Student: Which surface of Zinc finger BED domain-containing protein 5 does this 64-residue minibinder cover?

The target sequence is: MHQDIPENLKTLPLSDSTVKRRIDEMAVNIEKNLISILQNSSFSMQLDESTLADNNALLMACVHYFDENNTLQEEMLFAIKLITDTRGLSIFNIVKSYFTKNNIPLNNIVACLLMKHHQW

The starting binder is: MSKVIDEELAERIARAVKERISGEFLVILSEIIEDPDDDEDIAIAGDDEQEEEARRIIREVLAE

The predicted pose of the binder on its target:
Amino acid sequence: MHQDIPENLKTLPLSDSTVKRRIDEMAVNIEKNLISILQNSSFSMQLDESTLADNNALLMACVHYFDENNTLQEEMLFAIKLITDTRGLSIFNIVKSYFTKNNIPLNNIVACLLMKHHQW
Amino acid sequence: MSKVIDEELAERIARAVKERISGEFLVILSEIIEDPDDDEDIAIAGDDEQEEEARRIIREVLAE
């Protein structure tokens, strides 16, 4: 249970916790708006897989679509950390799970390309 | 024999597959495809018949 001290709150209209909460609310709203667009239109997806310092993979999904003004938009849809020993199976399962959870038809994906981020 | 998959080729493959296979499925193409039968190069989310037909179509497009 969080107990606030009134004197500190009076001197700052935007506290650290208030700023963090407002940023989190904006991120949720941006994601919900993007999901609604993807539910109702065709888009292409690019997946990027990179290795983190702890030997786990980071899967980033970006989508490309044309908005109602026929302007090409590019947006990040999600970034999810993968545990190394399930990587091959996990990429497909993560994409399917995210789309199923958010009611985005898989057939709205025009093309999906996987890019592996390494130079070795 | 490896193939580099750019965005235009990826869209062409996905379009060819989507036009010929009904139902819900997903094809994920790696940027470099060394073996079109390898799940690491091409991953397909669908039933067994959708997967078999999708791989056949992808092989056809890549052979062009």
């Amino acid at each position: 249970m969080h107990q606030d001290i009134p004197e500190n709150l009076k001197t700052l209209p935007l506290s650290d916790s208030t700023v963090k909460r407002r940023i989190d609310e904006m991120a949720v709203n941006i994601e919900k708006n993007l999901i609604s667009i993807l539910q109702n239109s065709s888009f292409s997806m690019q997946l990027d897989e990179s290795t983190l310092a702890d030997n786990n993979a980071l899967l980033m999904a970006c989508v490309h679509y044309f908005d109602e003004n026929n302007t090409l938009q590019e947006e990040m849809l999600f970034a999810i950390k993968l545990i190394t020993d399930t990587r091959g199976l996990s990429i497909f399962n993560i994409v399917k799970s995210y789309f199923t959870k958010n009611n985005i038809p898989l057939n709205n994906i025009v093309a999906c390309l996987l890019m592996k981020h390494h130079q070795w | 024999m490896s193939k580099v998959i750019d965005e235009e080729l990826a869209e062409r493959i996905a379009r060819a597959v989507k036009e010929r296979i009904s139902g819900e499925f997903l094809v994920i193409l790696s940027e470099i495809i060394e073996d079109p039968d390898d799940d690491e190069d091409i991953a397909i989310a669908g039933d067994d018949e959708q997967e078999e037909e999708a791989r056949r179509i992808i092989r056809e497009v890549l052979a062009e």

Tutor: It covers a largely hydrophobic patch of strands and neighboring helices. The binder's L29 and E31 form backbone hydrogen bonds along the target strand carrying C112 and L114, while its I28 nestles against target L47, F92 and C112. These structures and all the effects on binding are computed, with no experimental test behind them.

Student: What does I32E do to the binder's affinity for the target?

Tutor: Predicted affinity holds steady. Neither isoleucine nor glutamate makes a lasting target contact from this loop. The starting design remains the parent, meaning the best so far, from which each mutant is made.

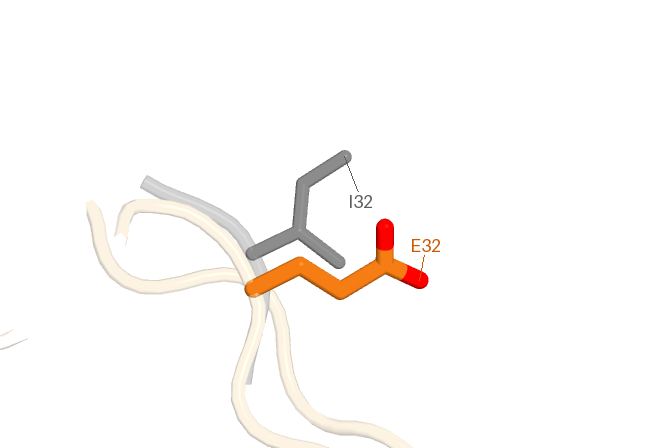
I32E, with the old side chain gray and the new one orange; target residues, blue in close-ups, are too distant to appear here. Each close-up shows one of several predicted models, with close polar atoms joined by dashes; the discussion ignores those that don't recur across predictions.

Student: How would E24G change engagement with the target?

Tutor: It weakens modeled engagement. The binder's E24 rests against target L106, whereas the mutant cannot be placed reliably. Glycine removes that side chain and may make the loop too flexible.

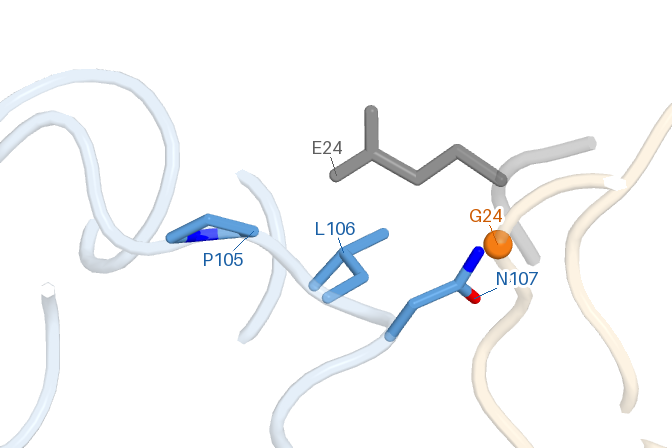
E24G laid onto the parent's pose, beside target P105, L106 and N107.

Student: What happens to binding if we go with E11R?

Tutor: It is predicted to stay roughly unchanged. Both side chains only graze target A111 from the first helix, which may be why reversing the charge matters so little. The binder keeps E11.

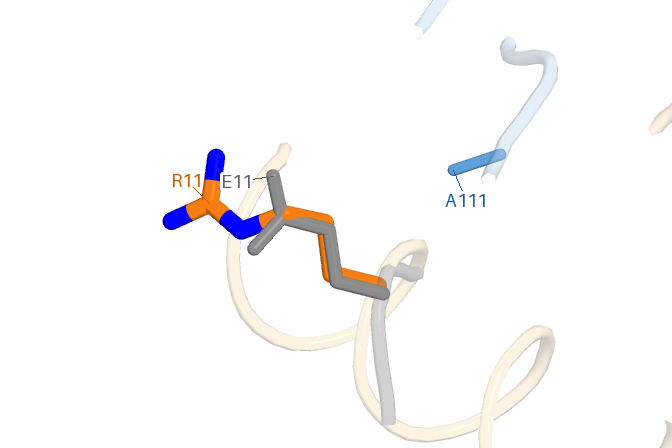
E11R beside target A111.

Student: What's the binding verdict on E7L?

Tutor: Favorable: stronger predicted binding. Glutamate here in the first helix has no stable partner, but leucine lies against target Q46, H64 and L113, probably burying surface that a charged group covers poorly. The binder's E11 also gains a hydrogen bond to target S44 and contact with A111. This mutant becomes the parent.

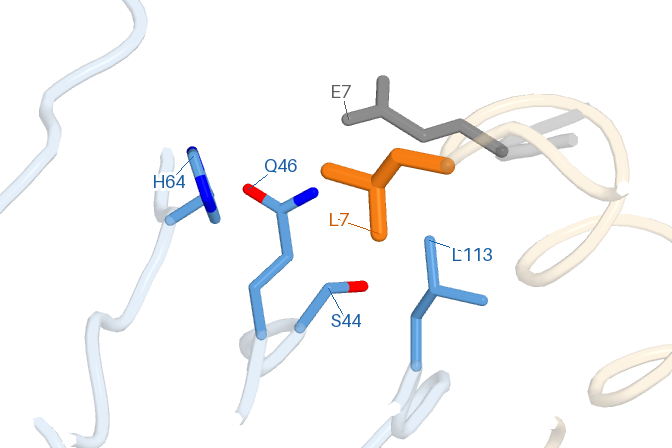
E7L with target S44, Q46, H64 and L113.

Student: Will F25S let the binder engage more strongly?

Tutor: No, less strongly in the model. The loop phenylalanine only brushes target N107, and serine brushes L106 and N107. Elsewhere, though, binder L7 loses its packing against target Q46 and H64, and binder A14 against target A111. The aromatic ring may help hold the binder's helix in position, and it stays.

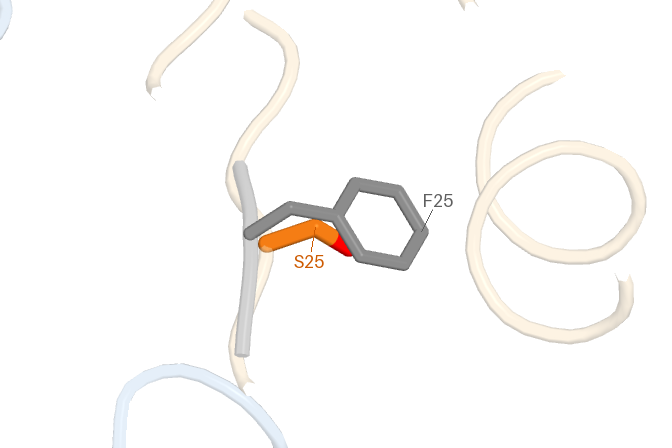
F25S, with no target residue near enough to draw.

Student: After E31D, does binding go down?

Tutor: No, it is expected to go up. This loop residue keeps its backbone pairing with target L114 and its contact with M115, and adds a hydrogen bond to the backbone of K116. The shorter side chain plausibly positions its carboxylate better. D31 is carried forward.

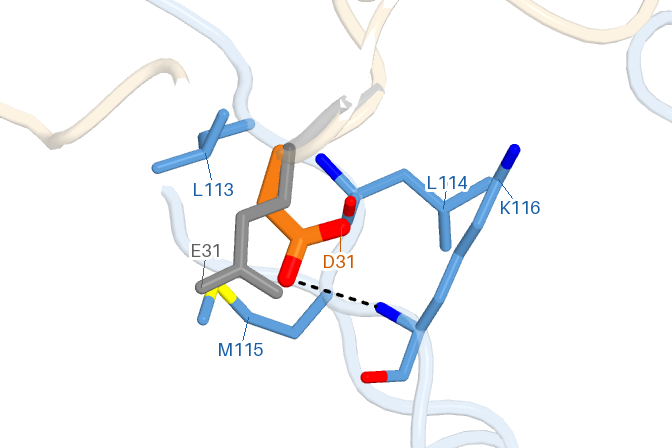
E31D alongside target L113, L114, M115 and K116.

Student: What does K18A+I28R do to affinity?

Tutor: It lowers predicted affinity sharply. In the parent, helix residue K18 hydrogen-bonds to the backbone of target I109, and strand residue I28 sits against target F92 and C112. The mutant docks differently: its A18 meets target L52, L58 and K81, while its R28 skims the target's E31, L77 and F78. A charge facing the hydrophobic patch is a plausible cause, but the two replacements cannot be separated.

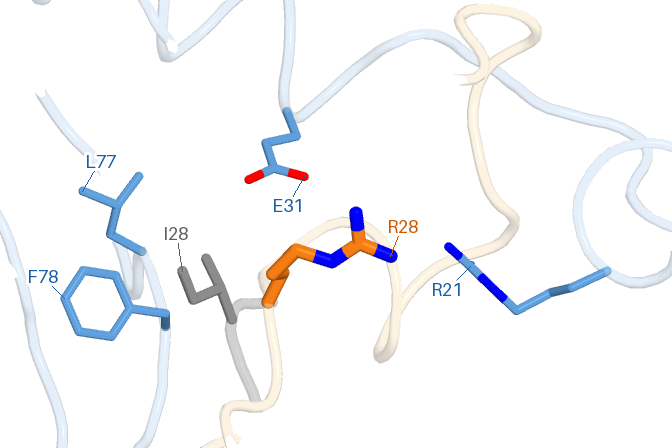
I28R, with the parent laid onto the mutant's pose, near target R21, E31, L77 and F78.

Student: How would I5T+D31S change engagement?

Tutor: It weakens computed engagement, so the parent stands. Threonine still meets target L113 from its loop, and serine retains the aspartate's links to target L114, M115 and K116. The contacts explain neither the loss nor which replacement is responsible.

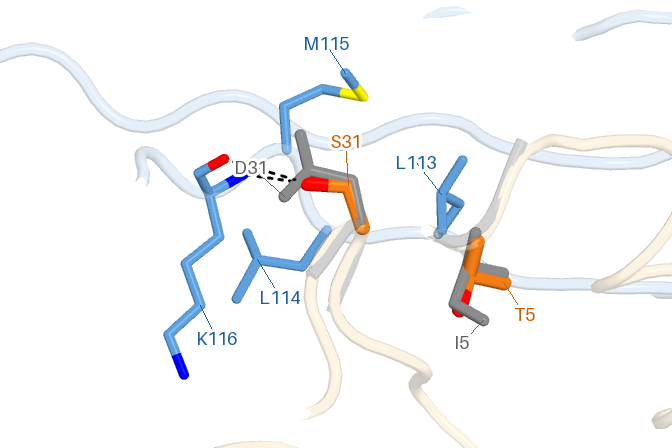
I5T+D31S with target L113, L114, M115 and K116.

Student: What happens if we go with D41R?

Tutor: Predicted binding gets much weaker. Either loop residue makes only glancing contact with target K116, so packing offers no explanation. Swapping a negative charge for a positive one near that lysine may introduce repulsion.

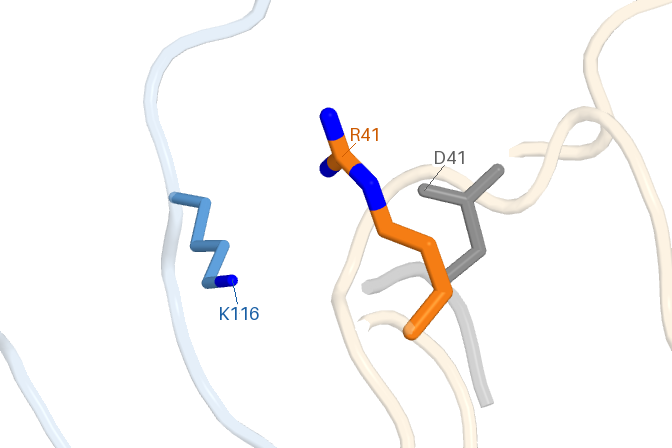
D41R near target K116.

Student: What's the verdict on I5G+I28F?

Tutor: Strongly unfavorable: far weaker predicted binding. The parent's I5 covers target L113 and its I28 contacts target F92 and C112, but the mutant has no dependable binding geometry. Glycine gives up a hydrophobic side chain and phenylalanine may be too bulky; either or both could matter.

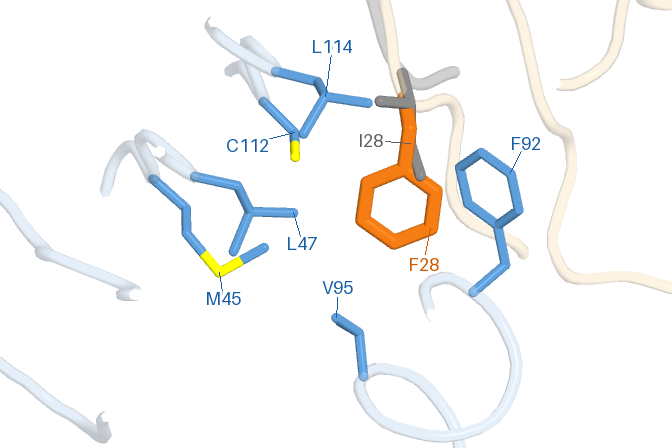
I28F among target M45, L47, F92, V95, C112 and L114.

Student: Will E24Q let the binder engage more strongly?

Tutor: No, about as strongly, by prediction. In this parent E24 lightly touches target L106 and N107, and glutamine settles against N107. Taken with E24G, this suggests that having a side chain here matters more than its charge. The parent keeps E24.

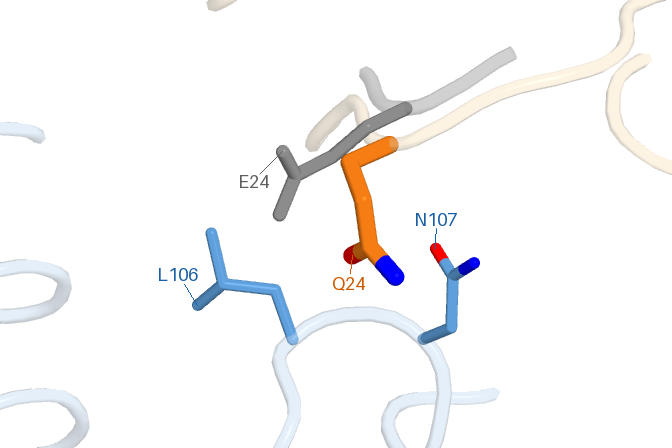
E24Q beside target L106 and N107.

Student: After A14R+D31E, does binding go down?

Tutor: Yes, modeled binding goes down. Alanine in the helix contacts target A111, whereas arginine hydrogen-bonds to target N107 and I109 and leans on V110. However, binder E31 lacks the bond to target K116, binder L7 loses target H64, and binder E11 loses its hold on target S44 and V110. Those losses may outweigh the new bonds. D31E undoes an earlier gain, so arginine's own effect is uncertain.

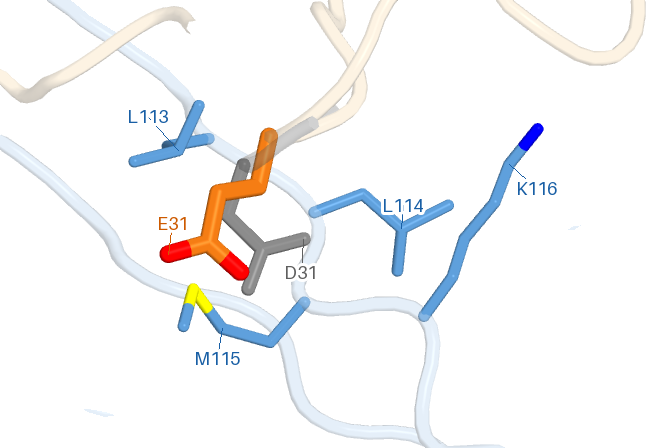
D31E alongside target L113, L114, M115 and K116.

Student: What does V27I+I28Y do to affinity?

Tutor: It greatly lowers computed affinity. On the parent's strand, V27 just reaches target C112 and I28 fits against F92 and C112; the mutant finds no convincing placement. A large, polar-tipped ring may suit that patch poorly, though V27I could contribute.

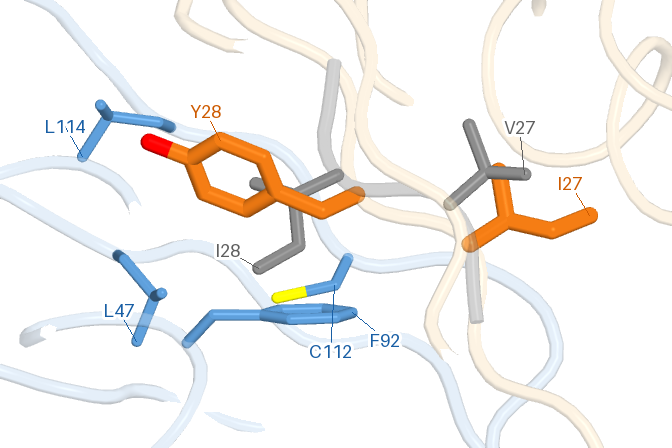
V27I+I28Y with target L47, F92, C112 and L114.

Student: How would A14G change engagement?

Tutor: It strengthens predicted engagement, making this the new parent. Alanine's packing against target A111 gives way to a faint touch on V110, so the contacts don't explain the gain. Perhaps losing the methyl group lets the helix settle more comfortably.

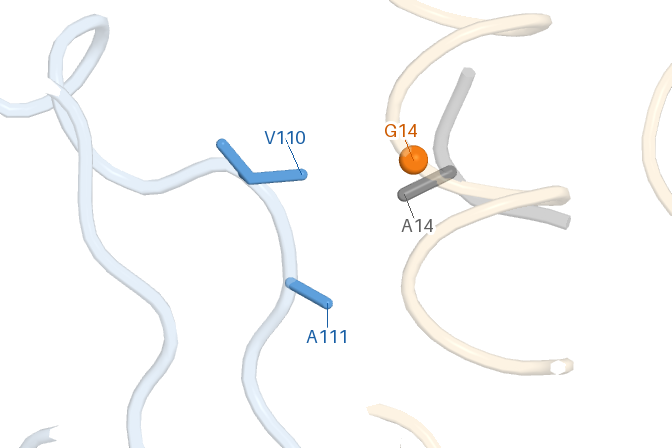
A14G beside target V110 and A111.

Student: What happens to binding with E8P?

Tutor: It is roughly unchanged in the model. Neither residue holds a target contact from this spot early in the helix. Binder S30 gains contact with target K116, without a clear benefit, and the proline is not kept.

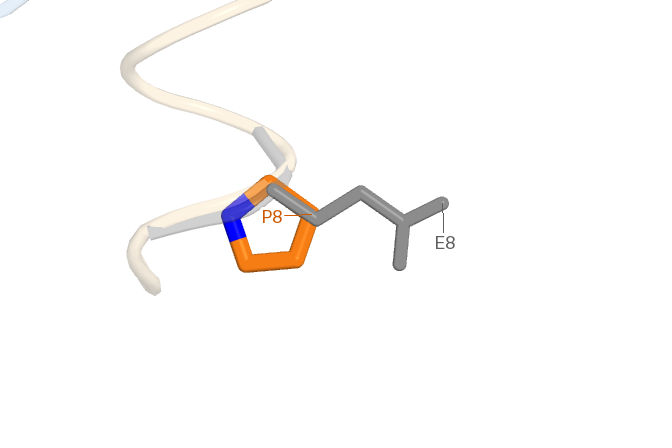
E8P, with no target residue within drawing range.

Student: What's the verdict on K3Y+A45G?

Tutor: Favorable: binding is predicted to strengthen, and both replacements are kept. Loop position 3 has no persistent target contact either way, while position 45, on the second strand, goes from packing against target F92 to grazing it. The gains appear elsewhere: binder K18 meets target N107, binder E24 hydrogen-bonds to the backbone of target L106, and binder I28 reaches target V95. The binder may seat a little differently, but neither replacement can be credited alone.

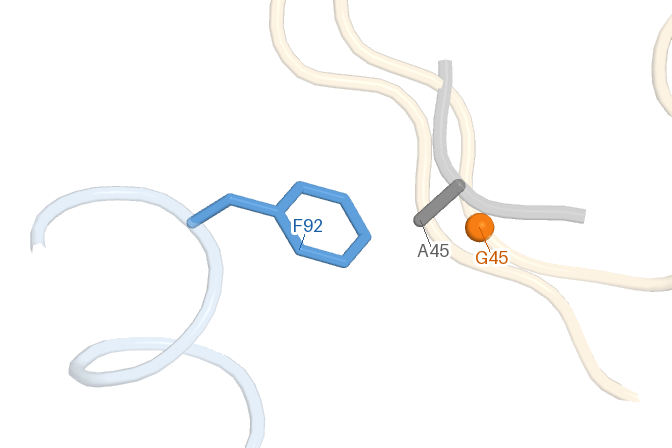
A45G beside target F92.

Student: Which design comes out best overall?

Tutor: The one carrying K3Y+E7L+A14G+E31D+A45G. Its interface is modeled with confidence, and it is predicted to bind far better than the start.

Its sequence is: MSYVIDLELAERIGRAVKERISGEFLVILSDIIEDPDDDEDIAIGGDDEQEEEARRIIREVLAE

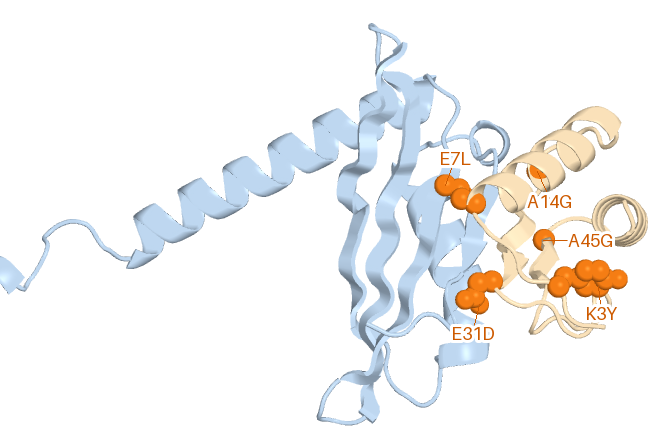
The final complex, with the target pale blue, the binder pale orange and side chains that differ from the start as orange spheres.

Student: So what does this target want from a binder?

Tutor: The predictions favor backbone pairing with target C112 and L114, here through binder L29 and D31, next to aliphatic side chains that cover the hydrophobic patch. Binder I28 lies against target L47, F92, V95 and C112, and binder L26 against target F92 and K96. Binder I5 covers target L113, and leucine at 7 suits target Q46 and H64.

Around these they favor polar partners: binder E11 for target S44, binder K18 and E24 for the target backbone at I109 and L106, and a short aspartate at 31 for target K116 and H117. Binder E40 forms a salt bridge with target K116. Glycine is favored at binder position 14 and, at least together with Y3, at 45.

They disfavor arginine at binder position 41, glycine at 24 and serine in place of F25. Aromatic or charged residues at 28 also look risky, although each appears only alongside a second replacement.